The target is the transcription regulator BetR N-terminal domain-containing protein from Boudabousia marimammalium, possibly a single domain of it: MGKINTLVTSRVNDWLESTGVRQVALGQSLGISQPQISRRLKGQISWTLGDVEKLAELGALSTPLIDEGDDE

The starting binder is a nanobody: QVQLVESGGRLVQTGGSLRLSCAASGDTFSIKGMGWFRQAPGKEREFVAAIYWKVPLTYYADSVAGRFTISRDNAKNTVALQMNSLKPEDTAIYYCAAGLGNEGDDDYDYWGQGTQVTVSS

Residues are numbered sequentially along each chain, without an antibody numbering scheme. All structures and binding effects here are computed, and none comes from an experiment.

The site centres on a short target loop, Gly20, Val21 and Arg22, flanked by helices bearing Trp15, Ser18, Thr19, Val24, Ala25 and Gln28, with Leu58 nearby. The nanobody's CDR2 makes most of the starting contacts, while CDR1 Lys32 and CDR3 Asp106 rest against the loop region and the backbone of framework Tyr60 hydrogen-bonds to target Gln28. Every substitution is made in the nanobody, on the parent, meaning the best design so far.

## Variant 1: position 108

The CDR3 substitution p.Tyr108Glu is predicted to bind more weakly. Tyr108 has no steady target contact, yet the variant yields no reliable pose. The contacts do not explain this, and the parent stays.

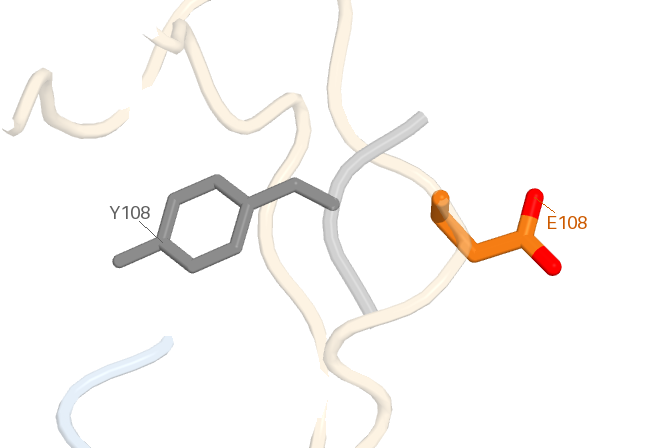
Position 108 in p.Tyr108Glu, with no target residue close enough to draw; close-ups show old side chains in gray, new ones in orange and target residues in blue. Only one of the repeated predictions is pictured each time, with dashes for its possible hydrogen bonds; a bond that most other predictions lack is treated as absent in the text.

## Variant 2: position 59

With p.Tyr59Leu in CDR2, predicted binding is weaker. The tyrosine lies against target Val24, Ala25 and Gln28, whereas leucine gives no dependable pose. Hydrophobicity alone seems insufficient here, and Tyr59 stays.

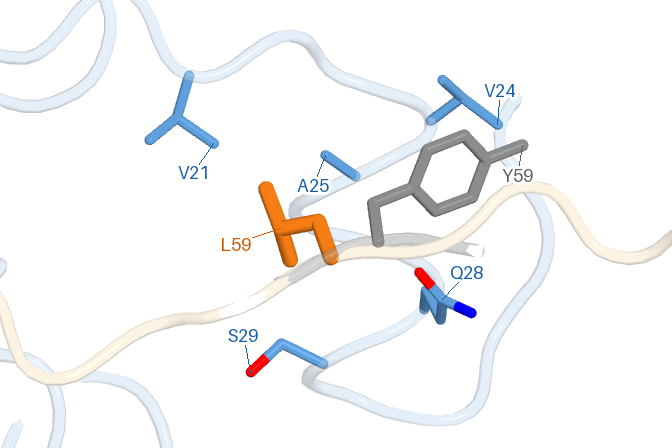
p.Tyr59Leu beside target Val24, Ala25 and Gln28.

## Variant 3: positions 55 and 59

The CDR2 pair p.Val55Leu/p.Tyr59Glu ranks lower and is dropped. In the parent, Val55 sits against target Trp15 and Thr19, and Tyr59 covers the Val24 helix. The variant cannot be placed with confidence, and either substitution could be responsible.

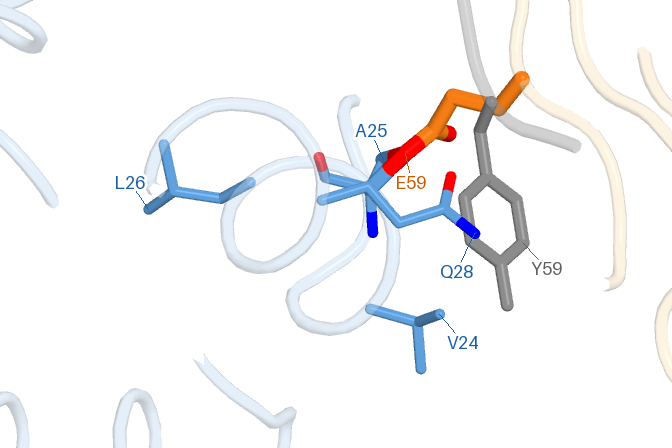
p.Tyr59Glu near target Val24, Ala25 and Gln28.

## Variant 4: position 52

Predicted binding is essentially unchanged by p.Tyr52Asn in CDR2. Tyrosine contacts target Gly20, Val21 and Ala25 and hydrogen-bonds to the Arg22 backbone. Asparagine keeps the Val21 contact and bonds to the Thr19 backbone instead, while nanobody Tyr108 reaches Arg22. These gains may offset the lost ring, and the parent is retained.

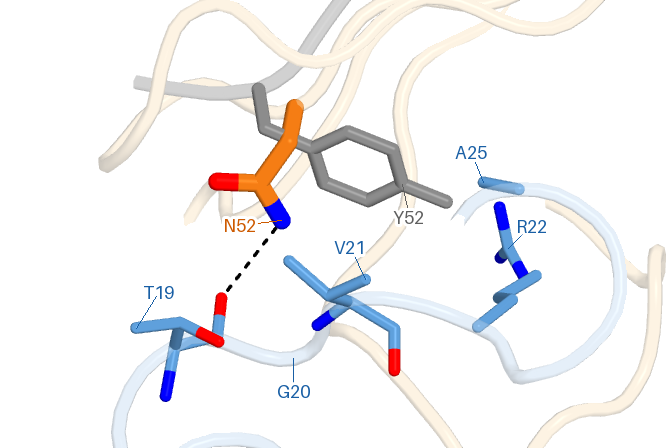
p.Tyr52Asn among target Thr19, Gly20, Val21, Arg22 and Ala25.

## Variant 5: positions 34, 59 and 102

The combination p.Met34Val/p.Tyr59Glu/p.Asn102Gln ranks about level with the parent, which stays. Positions 34 (CDR1) and 102 (CDR3) make no steady contact before or after. Glu59 gives up target Gln28, keeps Val24 and Ala25, and forms a salt bridge with Arg22. Meanwhile, nanobody Lys54 loses its bond to target Ser18 and Leu57 leaves target Ala25, perhaps cancelling the benefit.

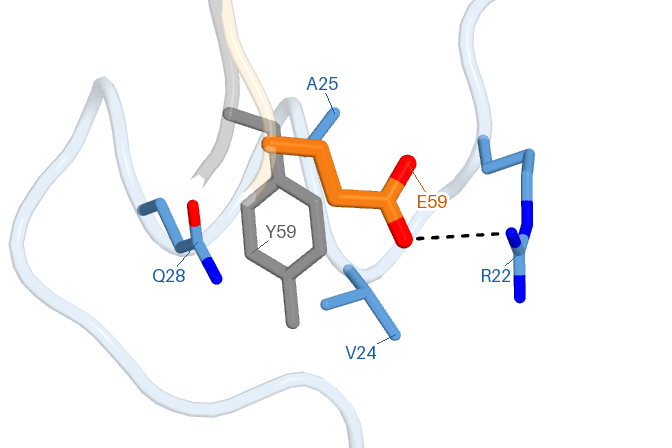
p.Tyr59Glu with target Arg22, Val24, Ala25 and Gln28.

## Variant 6: positions 33, 100 and 106

The variant p.Gly33Ser/p.Leu100Glu/p.Asp106Tyr is predicted to bind more tightly and becomes the parent. CDR1 Ser33 grazes target Arg22, which glycine did not, and CDR3 position 100 stays out of contact. Where Asp106 met Arg22, Tyr106 meets target Val24. The CDR3 backbone now hydrogen-bonds to Arg22 through Gly101 and Gly104, suggesting a better-seated loop, though no single substitution can take the credit.

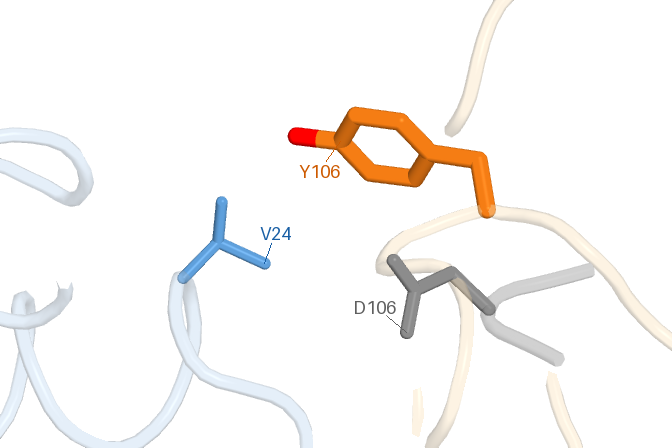
p.Asp106Tyr beside target Val24, with the old binder overlaid on the new pose.

## Variant 7: position 33

The reversion p.Ser33Gly ranks lower, so serine stays. Its light touch on target Arg22 disappears, along with CDR3 contacts from Asn102 to target Leu16 and Gly20 and from Tyr108 to Arg22. Ser33 therefore contributes to the parent's ranking, possibly by supporting CDR3.

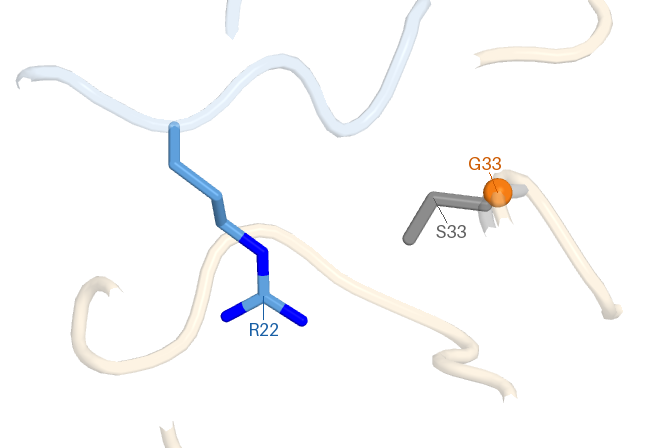
p.Ser33Gly near target Arg22.

## Variant 8: position 29

In CDR1, p.Phe29Ser makes no appreciable difference to predicted binding. Neither side chain contacts the target steadily, which plausibly explains why so large a chemical change is tolerated. It is not carried forward.

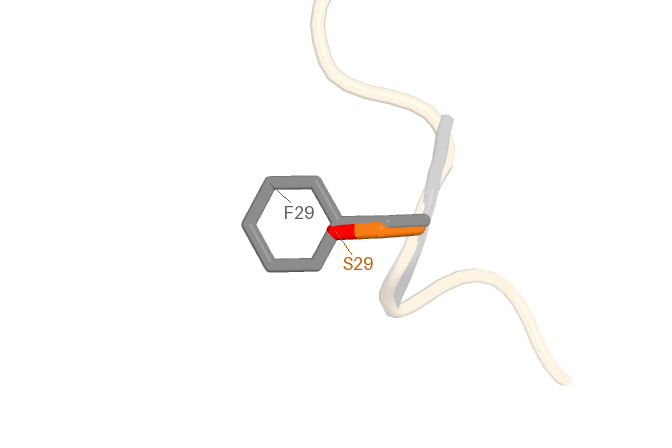
p.Phe29Ser, with no target residue within drawing distance.

## Variant 9: position 33

Predicted binding is weaker with p.Ser33Thr. Threonine loses the touch on target Arg22, and nanobody Lys32 loses target Glu17 and Ser18. New contacts, including a salt bridge from nanobody Asp107 to Arg22, do not compensate. With glycine also ranking lower, the position appears to suit a small, unbranched polar side chain, and Ser33 remains.

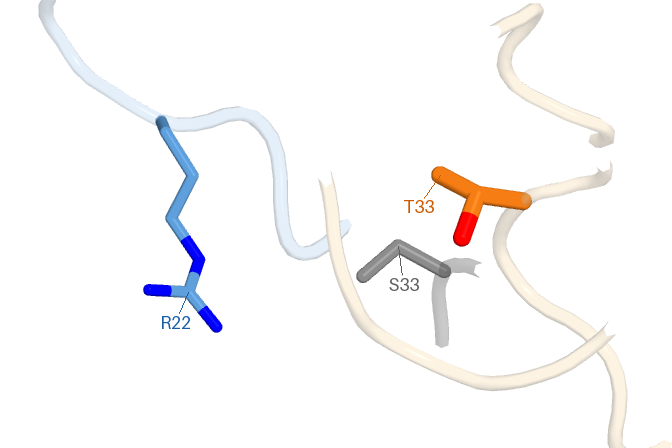
p.Ser33Thr near target Arg22.

## Variant 10: positions 32 and 108

The pair p.Lys32Ser/p.Tyr108Gln is predicted to bind more weakly and is set aside. Lys32 lies along target Ser18, Thr19 and Gly20 and bonds to the Glu17 backbone, while the shorter serine only brushes Thr19 and Gly20. Gln108 loses the tyrosine's contact with target Arg22, and hydrogen bonds from nanobody Gly104 and Asp105 also vanish. Either shortened side chain could be the cause.

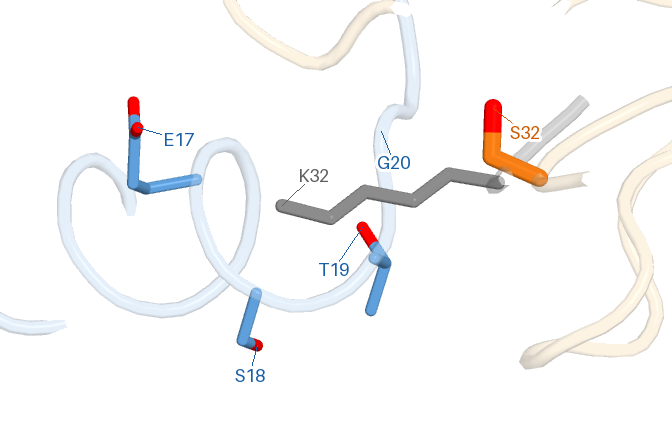
p.Lys32Ser alongside target Glu17, Ser18, Thr19 and Gly20.

## Variant 11: positions 32 and 59

With p.Lys32Leu/p.Tyr59Glu, predicted binding is stronger, and both substitutions enter the parent. Leu32 loses the bond to target Glu17 and only skims Ser18, Thr19 and Gly20. Glu59 again exchanges target Gln28 for a salt bridge with Arg22, which also gains a hydrogen bond from nanobody Tyr52 and contact with Tyr106. Enclosing the arginine may explain the gain, but the same glutamate brought no improvement in variants 3 and 5, so context seems to matter.

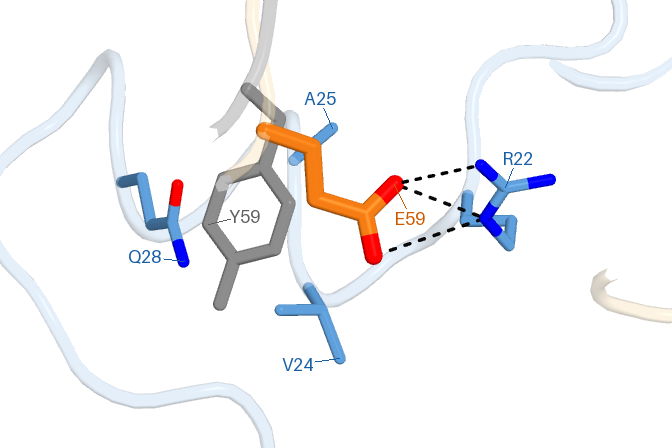
p.Tyr59Glu beside target Arg22, Val24, Ala25 and Gln28.

## Variant 12: positions 105, 106 and 108

The CDR3 set p.Asp105Pro/p.Tyr106Ser/p.Tyr108Gln ranks lower, leaving the parent in place. Pro105 reaches target Arg22, which aspartate did not, but the packing of Tyr106 and the hydrogen bond of Tyr108 to that arginine are gone. Aromatic rings suit arginine's broad, flat side chain, so their removal is a plausible cause.

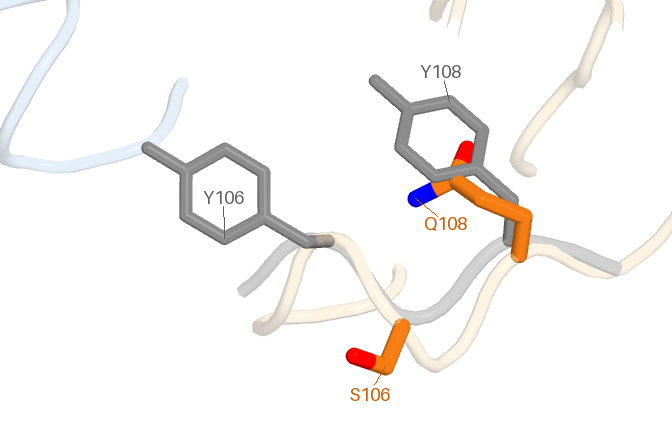
p.Tyr106Ser/p.Tyr108Gln, with the old binder overlaid on the new pose and no target residue close enough to draw.

## Variant 13: positions 50, 55 and 106

Predicted binding is much weaker for p.Ala50Glu/p.Val55Tyr/p.Tyr106Gln, which is discarded. In the parent, CDR2 Ala50 grazes target Arg22, Val55 meets target Trp15 and Thr19, and Tyr106 rests on Arg22. No trustworthy pose emerges. Larger CDR2 side chains may crowd the interface, but their effect cannot be separated from the loss of Tyr106.

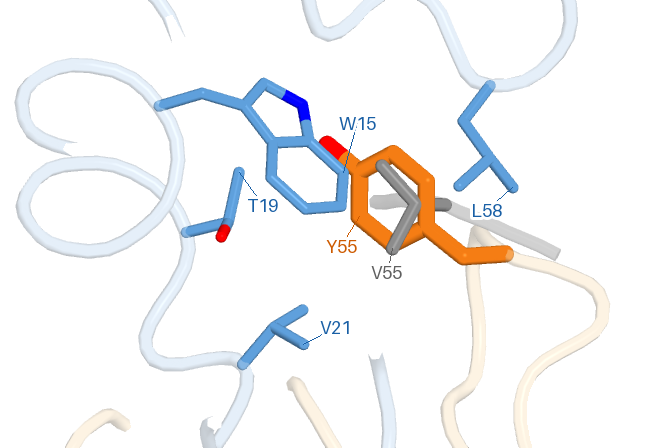
p.Val55Tyr near target Trp15, Thr19, Val21 and Leu58.

## Variant 14: positions 52 and 59

The pair p.Tyr52Lys/p.Glu59Gln ranks far lower and is not kept. It removes both the hydrogen bonding of Tyr52 and the salt bridge of Glu59 to target Arg22, and the pose becomes uncertain. Adding positive charge while removing negative charge beside an arginine is probably unfavorable.

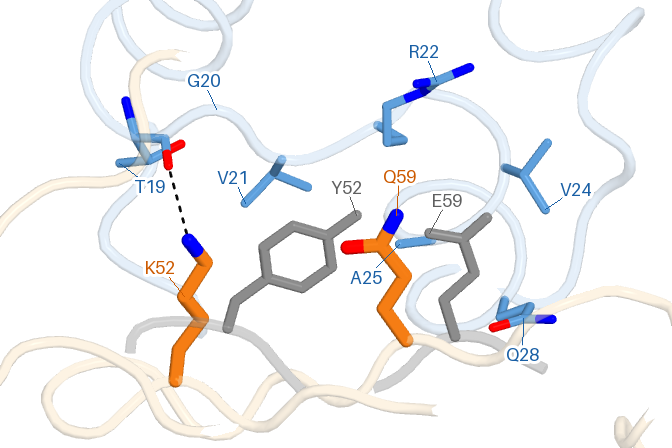
p.Tyr52Lys/p.Glu59Gln around target Val21, Arg22, Val24 and Ala25.

## Variant 15: positions 32 and 52

The variant p.Leu32Tyr/p.Tyr52Gly is predicted to bind much more weakly, with no reliable pose, so the parent stands. A bulky ring replaces the leucine skimming target Thr19, and glycine removes the side chain covering target Gly20, Val21 and Ala25. Unlike the asparagine tolerated earlier, glycine offers no substitute side-chain bond, although Tyr32 may share the blame.

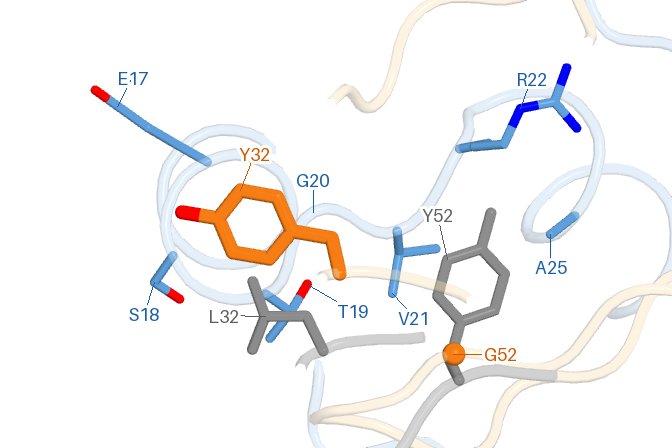
p.Leu32Tyr/p.Tyr52Gly along target residues Glu17 to Arg22 and Ala25.

## Variant 16: positions 57, 105 and 106

With p.Leu57Ser/p.Asp105Ser/p.Tyr106Arg, predicted binding is far weaker, and the parent is kept. Leu57 normally nestles against hydrophobic target Trp15, Val21 and Leu58, a poor setting for serine. Asp105 has no steady contact to lose, but arginine replaces the tyrosine lying on target Arg22. Lost packing and charge repulsion could both explain why no pose is well defined.

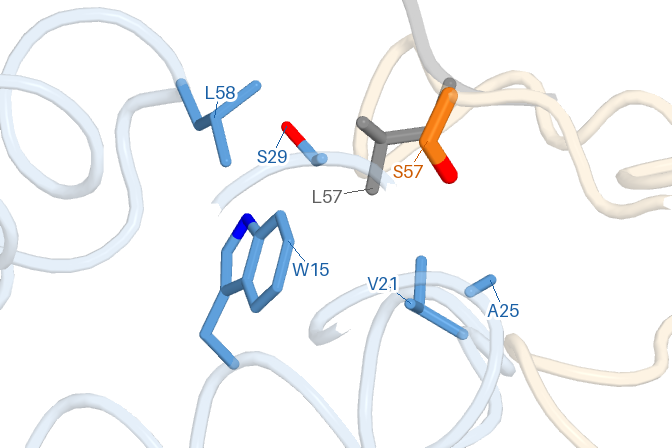
p.Leu57Ser near target Trp15, Val21 and Leu58, with the variant overlaid on the parent's pose.

## Variant 17: positions 59 and 105

The pair p.Glu59Tyr/p.Asp105Arg ranks lower and is dropped. Tyr59 recovers target Gln28 but cannot form the salt bridge, and nanobody Tyr52 and Tyr108 lose hydrogen bonds to target Arg22. Position 105 stays out of contact. Glu59 may organize the residues around Arg22, though the added positive charge could also matter.

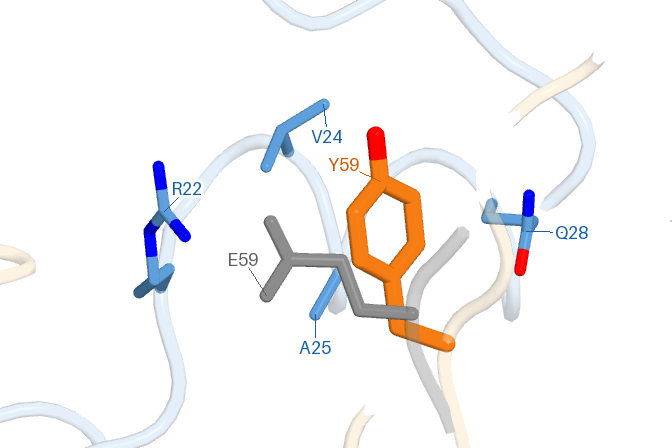
p.Glu59Tyr with target Arg22, Val24, Ala25 and Gln28.

## Variant 18: position 105

The CDR3 substitution p.Asp105Gly is predicted to bind more tightly and is adopted. Aspartate makes no steady contact, whereas the glycine backbone hydrogen-bonds to target Arg22. Glycine can take backbone angles that other residues disfavor, which may let the loop turn toward the arginine.

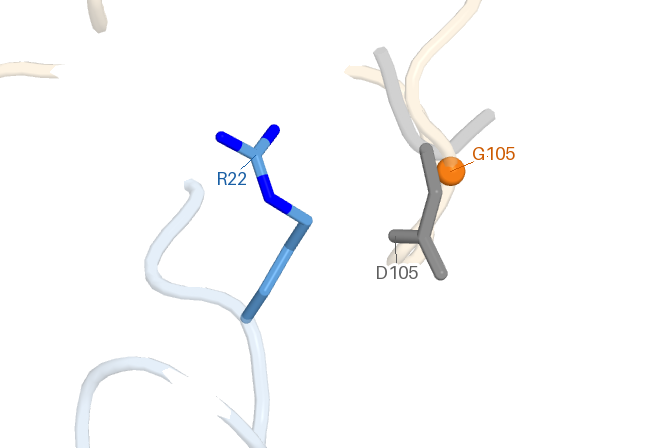
p.Asp105Gly beside target Arg22.

## Variant 19: positions 59, 106 and 108

Predicted binding is much weaker with p.Glu59Tyr/p.Tyr106Arg/p.Tyr108Phe, and the parent stays. Tyr59 trades the salt bridge for target Gln28, while Arg106 and Phe108 lose the tyrosines' contacts with target Arg22. Nanobody Tyr52 and Gly105 lose hydrogen bonds to it too. The combined loss around this arginine probably accounts for the drop.

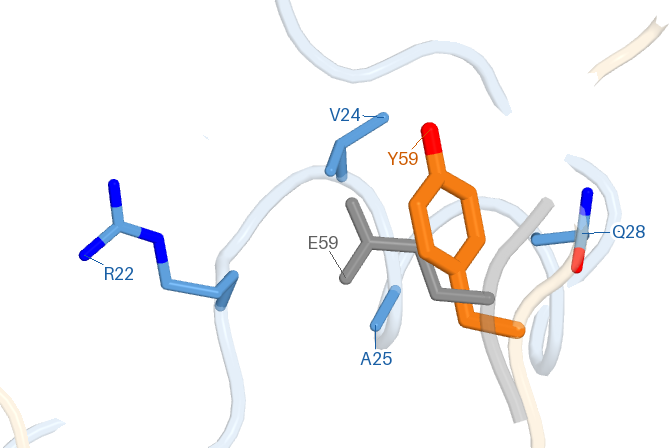
p.Glu59Tyr next to target Arg22, Val24, Ala25 and Gln28.

## The resulting design

The best design is variant 18, carrying p.Lys32Leu/p.Gly33Ser/p.Tyr59Glu/p.Leu100Glu/p.Asp105Gly/p.Asp106Tyr: QVQLVESGGRLVQTGGSLRLSCAASGDTFSILSMGWFRQAPGKEREFVAAIYWKVPLTEYADSVAGRFTISRDNAKNTVALQMNSLKPEDTAIYYCAAGEGNEGGYDYDYWGQGTQVTVSS

It ranks far higher than the starting nanobody, and its predicted interface is moderately confident.

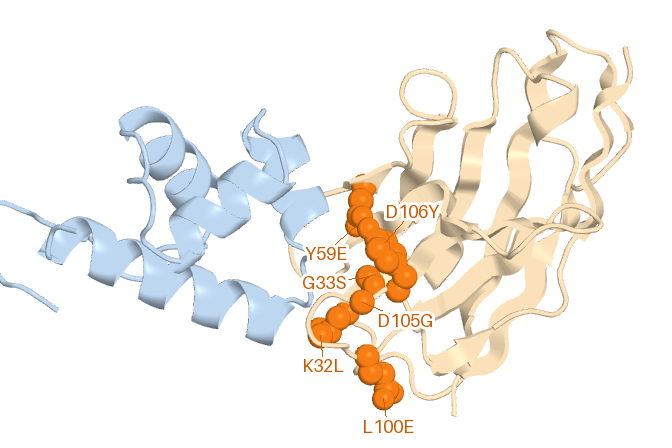
The final complex, with the target in pale blue, the nanobody in pale orange and side chains that differ from the start as orange spheres.

## What the target asks of a binder

Above all, the predictions favor surrounding target Arg22. The nanobody does so with an acid at position 59, tyrosines at 52, 106 and 108, and the backbone of a flexible glycine at 105. Small, polar Ser33 outranks both glycine and threonine nearby.

They also favor hydrophobic cover beside the loop, with compact Val55 on target Trp15 and Thr19, and Leu57 on target Trp15, Val21 and Leu58. Nanobody Leu32 meets target Thr19 and the Tyr60 backbone bonds to target Gln28, although neither is tested alone.

The predictions disfavor positive charge at nanobody positions 52, 105 and 106, larger side chains at 55, serine at 57, and removal of the CDR3 tyrosines. Most of these warnings come from combined substitutions, so they are less certain than the preferences for Ser33 and Gly105.